The target is a SiaC family regulatory phosphoprotein domain-containing protein from Eubacteriales.

Target sequence: MDIQFRYEKSERYSDDRIEVYANKANIGTLSTMAVAPDQLCWSPDTMTYNVKFQFRNEETFMAVVEELKRYKNEHGYKYLTIWTYNEGYASKLDRDMLERAGFKNLPDEHPACMFLE

Starting nanobody, numbered sequentially: QVQLAESGGGLVQPGGSLRLSCSASGGDFDRFLMGWYRQAPGKQRELVASIFSFGKTYTNYADSVKGRFTISRDNVEKRVYLEMNNLKPEDTAVYYCNARTPGDNYWGQGTQVTVSS

This is the structural model for those sequences.
């Protein structure tokens, strides 16, 4: 499965919006935002709501993580951050999958916020 | 849906002080990057200050207001404040409260601040 990304430029929005493709078909979008000078945040809801159900798997997630890691490094952010939900619904981002991707909790940060350097 | 309401604007002499307040309803306030922007006639809207406190607290200020303005937030009351001291005529603008997460961007209606003799 060939996962591709297209960055949507919008002069009306300050958030980065990224279209996600599988085999050249649009399968959804995700959004990122700098929440602090060195942190580029990706909302977990982007994976559960903005990507078609058949592509909500580890392969797609890891492809997104690798692209966002490339993007954050290109733009000089130290961290890609993700918010884990403490409630039962959207907390389905598997903690093991996040840890395998390299996300960690940091001291002095909220425990629901995980960081990838 | 997030709703933002600003207050505390007005007319003040150079060297004076004002305190802007913004109340928020809806959404997950603790996770918002909260900010104050301003727009003077004929100019683009610009960031004045921002504050993110999901974990450690991060603040950012425009160079033109550093040392004179202080942003703060009250997560219990869901309010954001801008303490403006030593006001100058160039601070004259409509001040807007802003709330942001990845993919979401909400604005208040604005409050006028006028610094004039």
């Amino acid at each position: 499965m060939d996962i591709q990304f297209r960055y949507e430029k919008s002069e009306r929005y300050s958030d980065d919006r990224i279209e996600v493709y599988a085999n050249k078909a649009n399968i959804g979008t995700l959004s990122t935002m700098a929440v602090a000078p060195d942190q580029l945040c990706w909302s977990p809801d982007t994976m559960t709501y903005n990507v078609k159900f058949q592509f909500r798997n580890e392969e797609t997630f890891m492809a997104v993580v690798e692209e966002l890691k490339r993007y954050k490094n290109e733009h000089g952010y130290k961290y890609l951050t993700i918010w884990t939900y403490n409630e039962g619904y959207a907390s389905k981002l598997d903690r093991d999958m996040l840890e395998r991707a390299g996300f960690k909790n940091l001291p002095d940060e909220h425990p629901a916020c995980m960081f990838l350097e | 849906q997030v709703q933002l309401a600003e207050s505390g604007g007005g007319l003040v002499q150079p060297g004076g002080s004002l305190r802007l307040s913004c109340s928020a309803s809806g959404g997950d306030f603790d996770r918002f990057l909260m900010g104050w922007y301003r727009q003077a006639p004929g100019k683009q809207r610009e960031l004045v200050a921002s504050i993110f406190s999901f974990g450690k607290t991060y603040t950012n200020y425009a160079d033109s207001v550093k040392g004179r303005f202080t942003i703060s937030r009250d997560n219990v009351e869901k309010r954001v404040y801008l303490e403006m001291n030593n006001l100058k005529p160039e601070d004259t603008a409509v001040y807007y409260c802003n709330a942001r997460t990845p993919g979401d961007n909400y604005w208040g209606q604005g409050t006028q601040v006028t610094v004039s003799s």

Every structure and outcome here is a computed prediction, not a laboratory measurement.

## Variant 1

Q: Binder R31 in CDR1 rests against target W83 and Y85, while T101 in CDR3 grazes target D15 and M33. What does R31V/T101G do?

A: It is predicted to bind more weakly than the parent sequence, initially the starting nanobody. No reliable pose emerges, and the two effects cannot be separated.

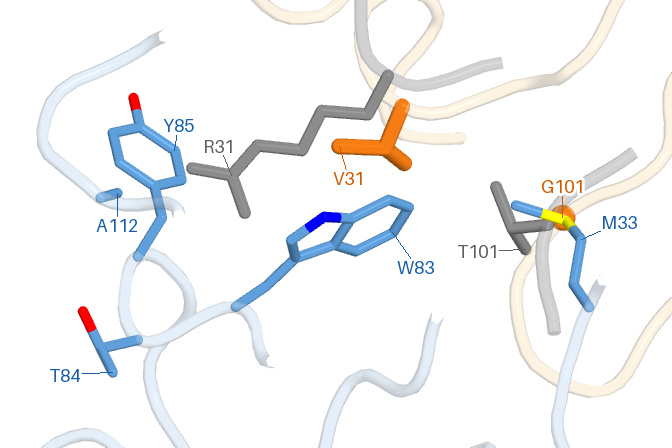
R31V/T101G near target M33, W83 and Y85, with old side chains gray, new ones orange and target residues blue. In every panel, a dashed line is a polar contact in that particular model; the text counts only contacts that most of the models share.

## Variant 2

Q: Binder G55 in CDR2 lightly brushes target D108, E109 and H110. How does G55A fare?

A: It ranks far lower, with an uncertain pose. The loop may need a backbone shape that glycine adopts easily, or lack room for a methyl group.

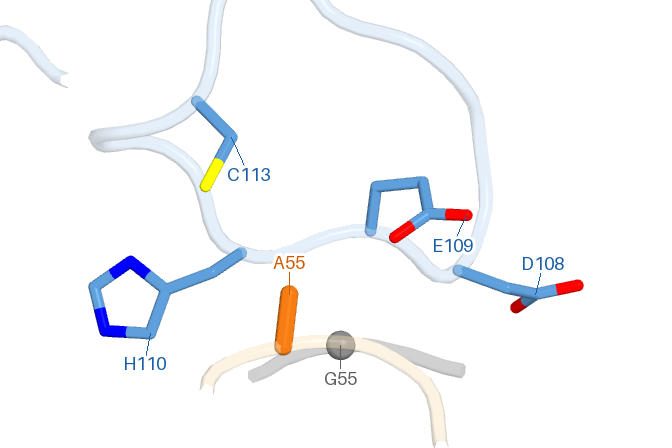
G55A beside target D108, E109 and H110.

## Variant 3

Q: Binder K56 in CDR2 lies against target D108 and E109. P102 in CDR3 nestles among target S31, T32, M33, C41, S43 and W83. What follows from K56Y/P102I?

A: Predicted affinity is much lower, and placement is unreliable. Losing either the positive charge beside acidic residues or proline's compact, rigid ring could be responsible.

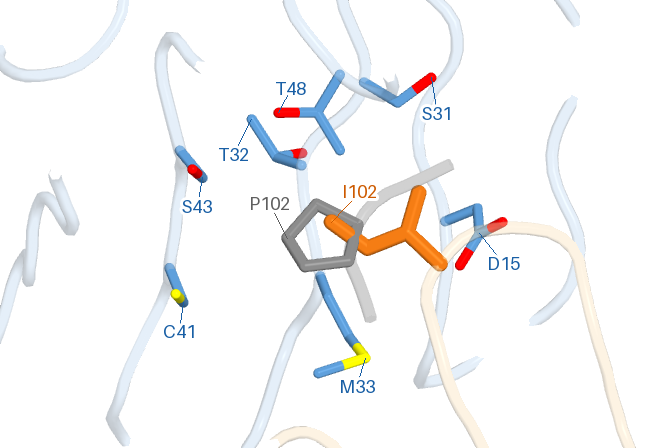
P102I among target S31, T32, M33, C41 and S43.

## Variant 4

Q: What happens when binder R31, against target W83 and Y85, undergoes R31Q?

A: A weaker binder is expected. Glutamine keeps both contacts, but the backbone hydrogen bond from binder G103 to target D15 disappears. Arginine's longer, charged side chain may suit the aromatic rings better.

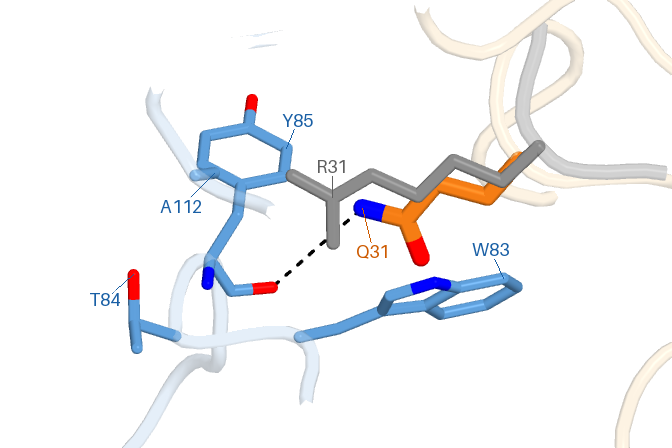
R31Q near target W83 and Y85.

## Variant 5

Q: Binder F52 in CDR2 contacts target V35 and W83, and R31 contacts target W83 and Y85. How does R31E/F52W compare?

A: The pair is computed to be very unfavorable, leaving no dependable pose. Charge reversal, the larger ring or both may disrupt packing around target W83.

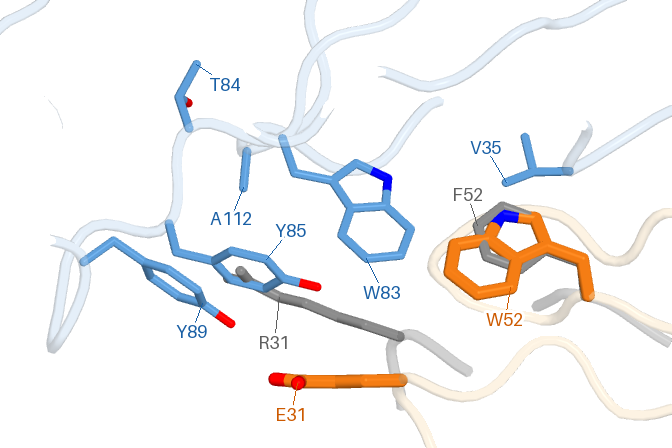
R31E/F52W near target V35, W83 and Y85.

## Variant 6

Q: In CDR2, binder F54 touches target W83, H110, A112 and C113. Y58 contacts target A36 and Q39 and hydrogen-bonds to Q39 and E109. What about F54Y/Y58V?

A: This variant ranks far lower and cannot be placed confidently. Valine cannot make tyrosine's side-chain hydrogen bonds, but neither substitution can be singled out.

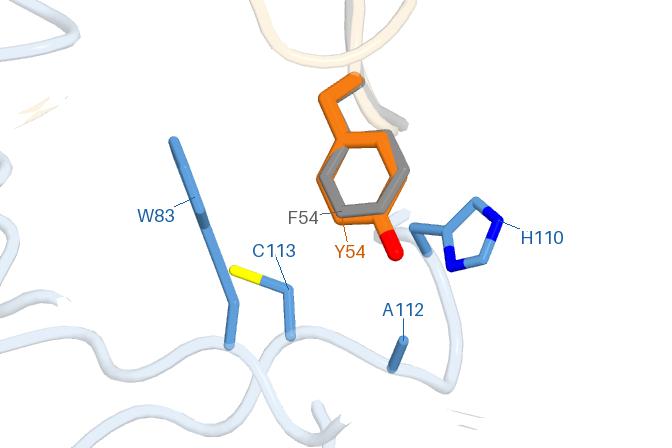
F54Y, overlaid on the parent pose, near target W83, H110, A112 and C113.

## Variant 7

Q: Binder R31 meets target W83 and Y85, and Y58 meets target A36, Q39 and E109. What does R31Y/Y58R yield?

A: Predicted affinity is lower. R58 retains the A36 contact and Q39 hydrogen bond and forms a salt bridge with E109, while binder P102 reaches target T48. Y31 only skims W83, so lost packing there may outweigh these gains.

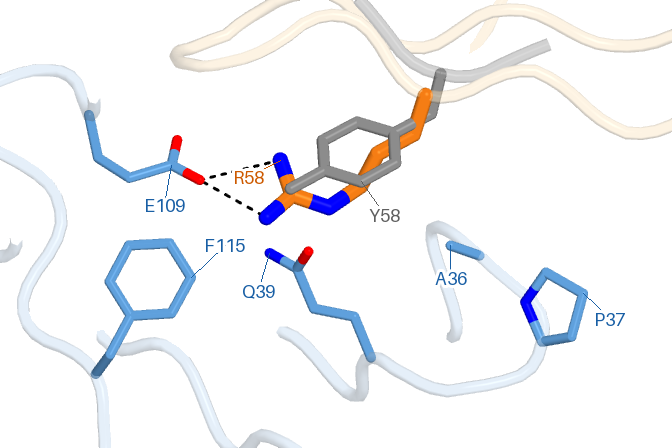
Y58R near target A36, Q39 and E109.

## Variant 8

Q: Binder K56 borders target D108 and E109, and Y58 hydrogen-bonds to target Q39 and E109. How does K56Y/Y58D perform?

A: It is predicted to bind much more weakly, with no settled pose. Removing a positive charge and adding a negative one plausibly disfavors this acidic patch.

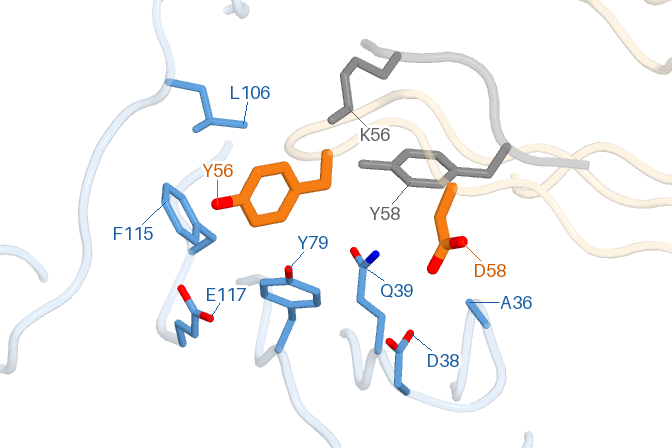
K56Y/Y58D with target A36, D38, Q39 and Y79.

## Variant 9

Q: Binder F52 sits against target V35 and W83, and K56 against target D108 and E109. What comes of F52L/K56Y?

A: A far weaker binder is expected, and its position is unclear. Every pair containing K56Y ranks far lower, which casts suspicion on it without isolating it.

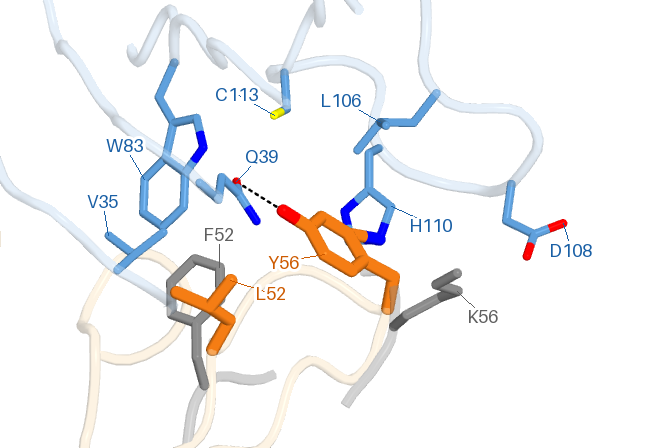
F52L/K56Y near target V35, W83 and D108.

## Variant 10

Q: Binder T101 makes glancing contact with target D15 and M33. What does T101V do?

A: Predicted affinity is about unchanged, and the parent sequence stays. Valine grazes M33, binder P102 gains target T48, and binder G103 loses its hydrogen bond to D15. Threonine's hydroxyl seems dispensable.

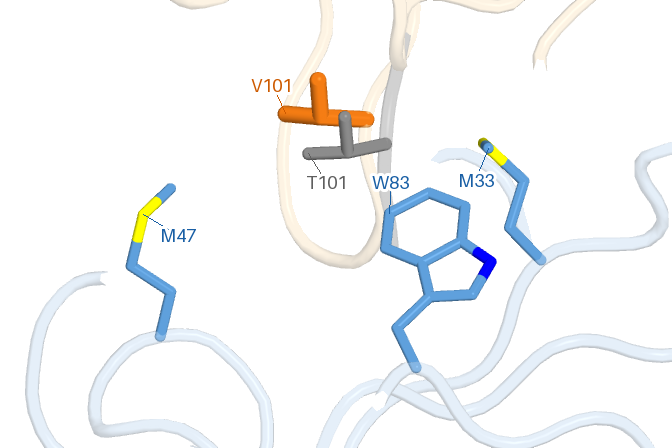
T101V near target M33, M47 and W83.

## Variant 11

Q: Binder F52 touches target V35 and W83, while P102 fills a site including target M33, C41 and S43. How does F52P/P102T rank?

A: It ranks far lower, without a trustworthy pose. Proline could distort CDR2, while threonine could loosen CDR3.

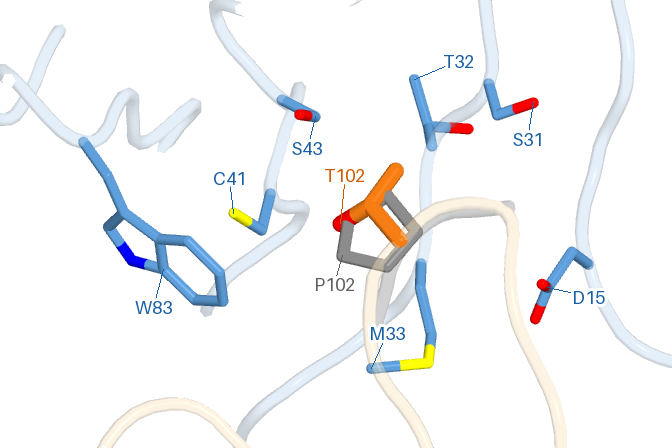
F52P/P102T's T102, overlaid on the parent pose, near target M33, C41, S43 and W83.

## Variant 12

Q: Binder R31 spans target W83 and Y85. What is the effect of R31A?

A: The substitution is computed to be unfavorable. Alanine touches Y85 but loses W83. Since glutamine also ranks lower despite touching both, arginine probably offers more than reach.

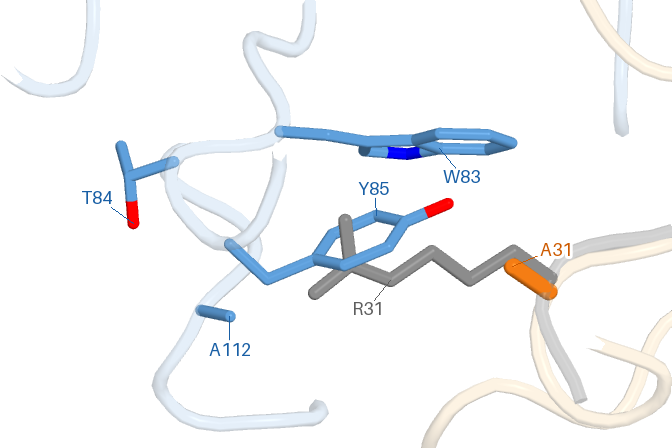
R31A near target W83 and Y85.

## Variant 13

Q: Binder Y58 hydrogen-bonds to target Q39 and E109. R100 in CDR3 hydrogen-bonds to target S14 and leans on target M33. What about Y58W/R100Q?

A: Predicted affinity is much lower, and the pose is unresolved. Both substitutions alter hydrogen-bonding groups, so either could contribute.

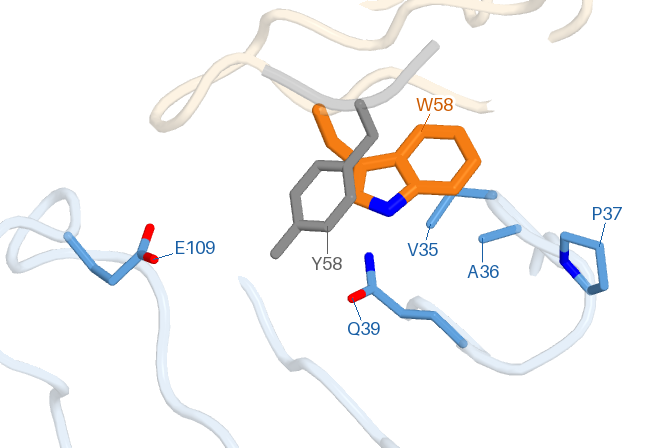
Y58W near target A36, Q39 and E109.

## Variant 14

Q: Binder L33 in CDR1 contacts target M33, and F54 contacts target W83, H110, A112 and C113. How does L33T/F54W fare?

A: It is predicted to bind more tightly and becomes the parent sequence. The pose shifts: T33 meets target V35, and W54 lies against target E109, H110 and P111.

Binder F52 trades target V35 for Q39 and C113, and framework L47 gains target P37. Binder K56 loses its packing with target E109, and Y58 leaves target A36. A smaller residue at 33 and a larger ring at 54 may together allow a better seating.

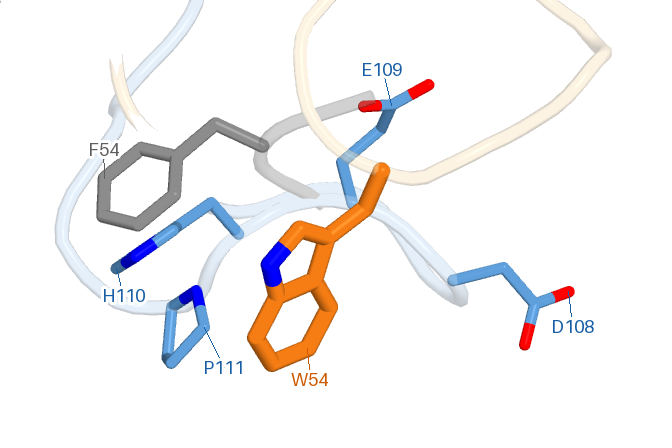
F54W near target E109, H110 and P111, with the old binder overlaid on the new pose.

## Variant 15

Q: Binder R100 now rests on target M33 and V35. What does R100I do?

A: It ranks about level and is not carried forward. Isoleucine keeps both contacts, suggesting that nonpolar packing matters more here than charge.

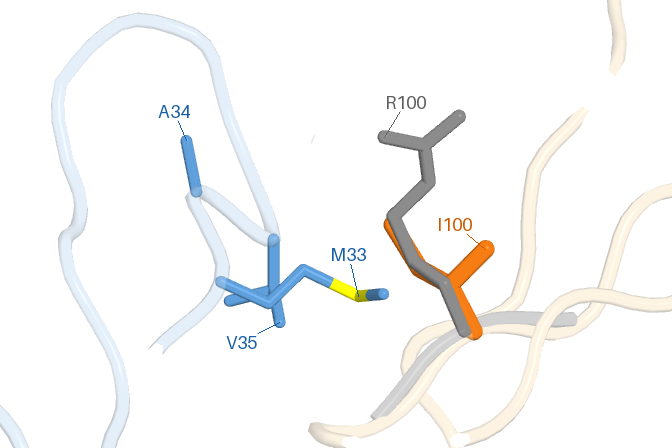
R100I beside target M33 and V35.

## Variant 16

Q: Binder F52 now sits among target Q39, W83, C113 and F115. What follows from F52Y?

A: A much weaker binder is expected, with no convincing pose. This largely nonpolar pocket may offer the added hydroxyl neither room nor a hydrogen-bond partner.

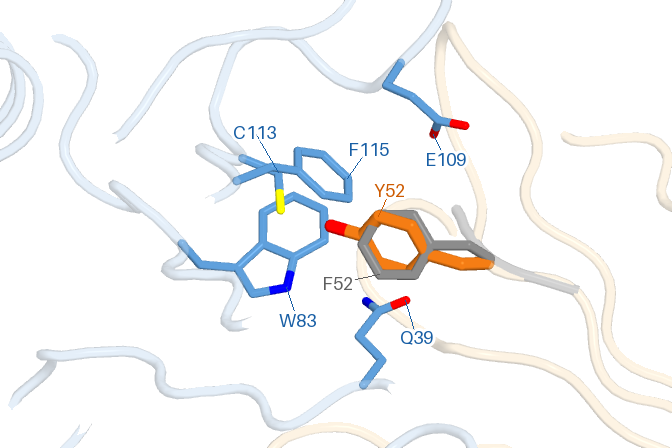
F52Y, overlaid on the parent pose, among target Q39, W83, C113 and F115.

## Variant 17

Q: Binder Y58 now contacts target Y79, L106, E109 and F115. How does Y58A compare?

A: Predicted affinity is similar, so the parent sequence stays. Alanine merely brushes target Q39, while binder R31 gains a salt bridge with target D45. Either that compensates or the ring contributes little in this pose.

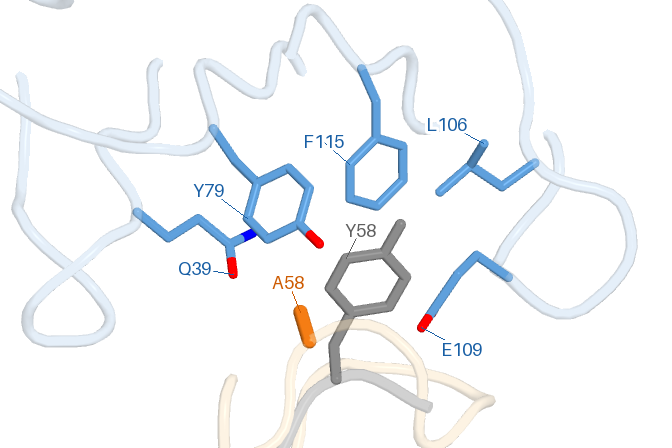
Y58A near target Q39, Y79, L106 and F115.

## Variant 18

Q: Binder N105 in CDR3 is in faint contact with target S14 and M33. What does N105M yield?

A: It is computed to be strongly unfavorable, and no clear pose results. Such light contacts do not explain this, though asparagine might support the loop's shape.

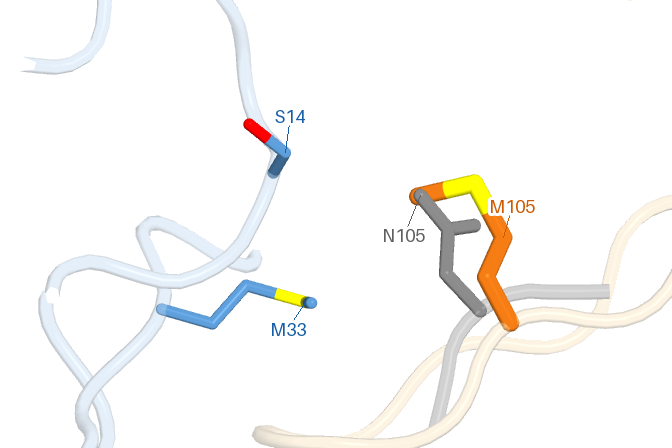
N105M near target S14 and M33.

## Variant 19

Q: Binder W54 lies along target E109, H110 and P111. What happens with W54Y?

A: Predicted affinity is higher, and the substitution is kept. Tyrosine preserves these contacts, and both it and binder K56 gain backbone hydrogen bonds to E109, while binder Y58 loses its E109 contact. The smaller ring may let CDR2 settle closer. Y54 ranks far lower in variant 6, alongside L33 and V58, so its value probably depends on context.

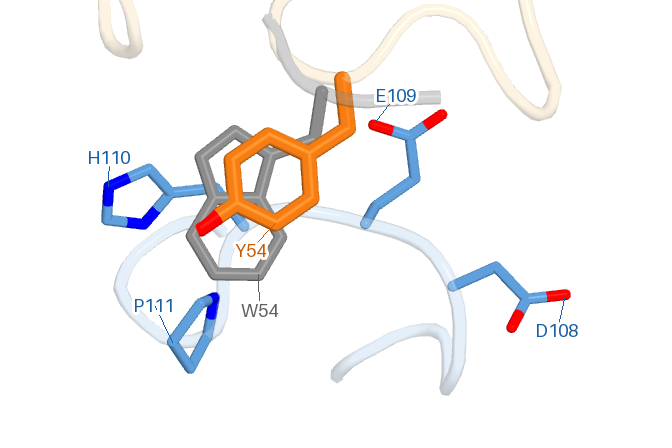
W54Y beside target E109, H110 and P111.

## The resulting design

The best design carries L33T/F54Y and ranks far higher than the start, with moderate confidence in its predicted interface.

Final sequence: QVQLAESGGGLVQPGGSLRLSCSASGGDFDRFTMGWYRQAPGKQRELVASIFSYGKTYTNYADSVKGRFTISRDNVEKRVYLEMNNLKPEDTAVYYCNARTPGDNYWGQGTQVTVSS

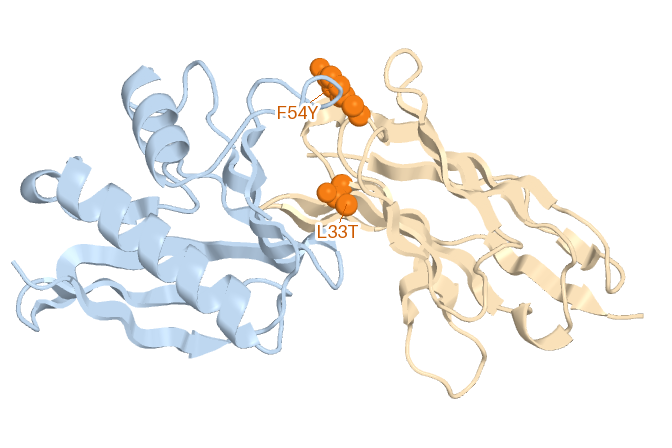
The final complex, with the target pale blue, the binder pale orange and side chains differing from the start as orange spheres.

## What this target wants

The predictions favor an interface centered on CDR2. Binder F52 supplies a plain aromatic ring for the pocket around target W83, C113 and F115. Y54, in combination with T33 against target V35, lies along target E109, H110 and P111, while binder residues 54, 56 and 57 make backbone hydrogen bonds to E109.

They also favor keeping binder G55, N105 and, on evidence from the starting pose, R31 near target W83. Retaining K56 beside target D108 and P102 against target C41, W42 and S43 looks prudent, although both were changed only in pairs. In the shifted pose, binder position 100 accepts arginine or isoleucine for nonpolar packing, and position 58 tolerates alanine.

The predictions disfavor a hydroxyl on the ring at 52, alanine at 55, methionine at 105, and glutamine or alanine at 31. Removing positive charge or adding negative charge near target D108 and E109 also appears risky.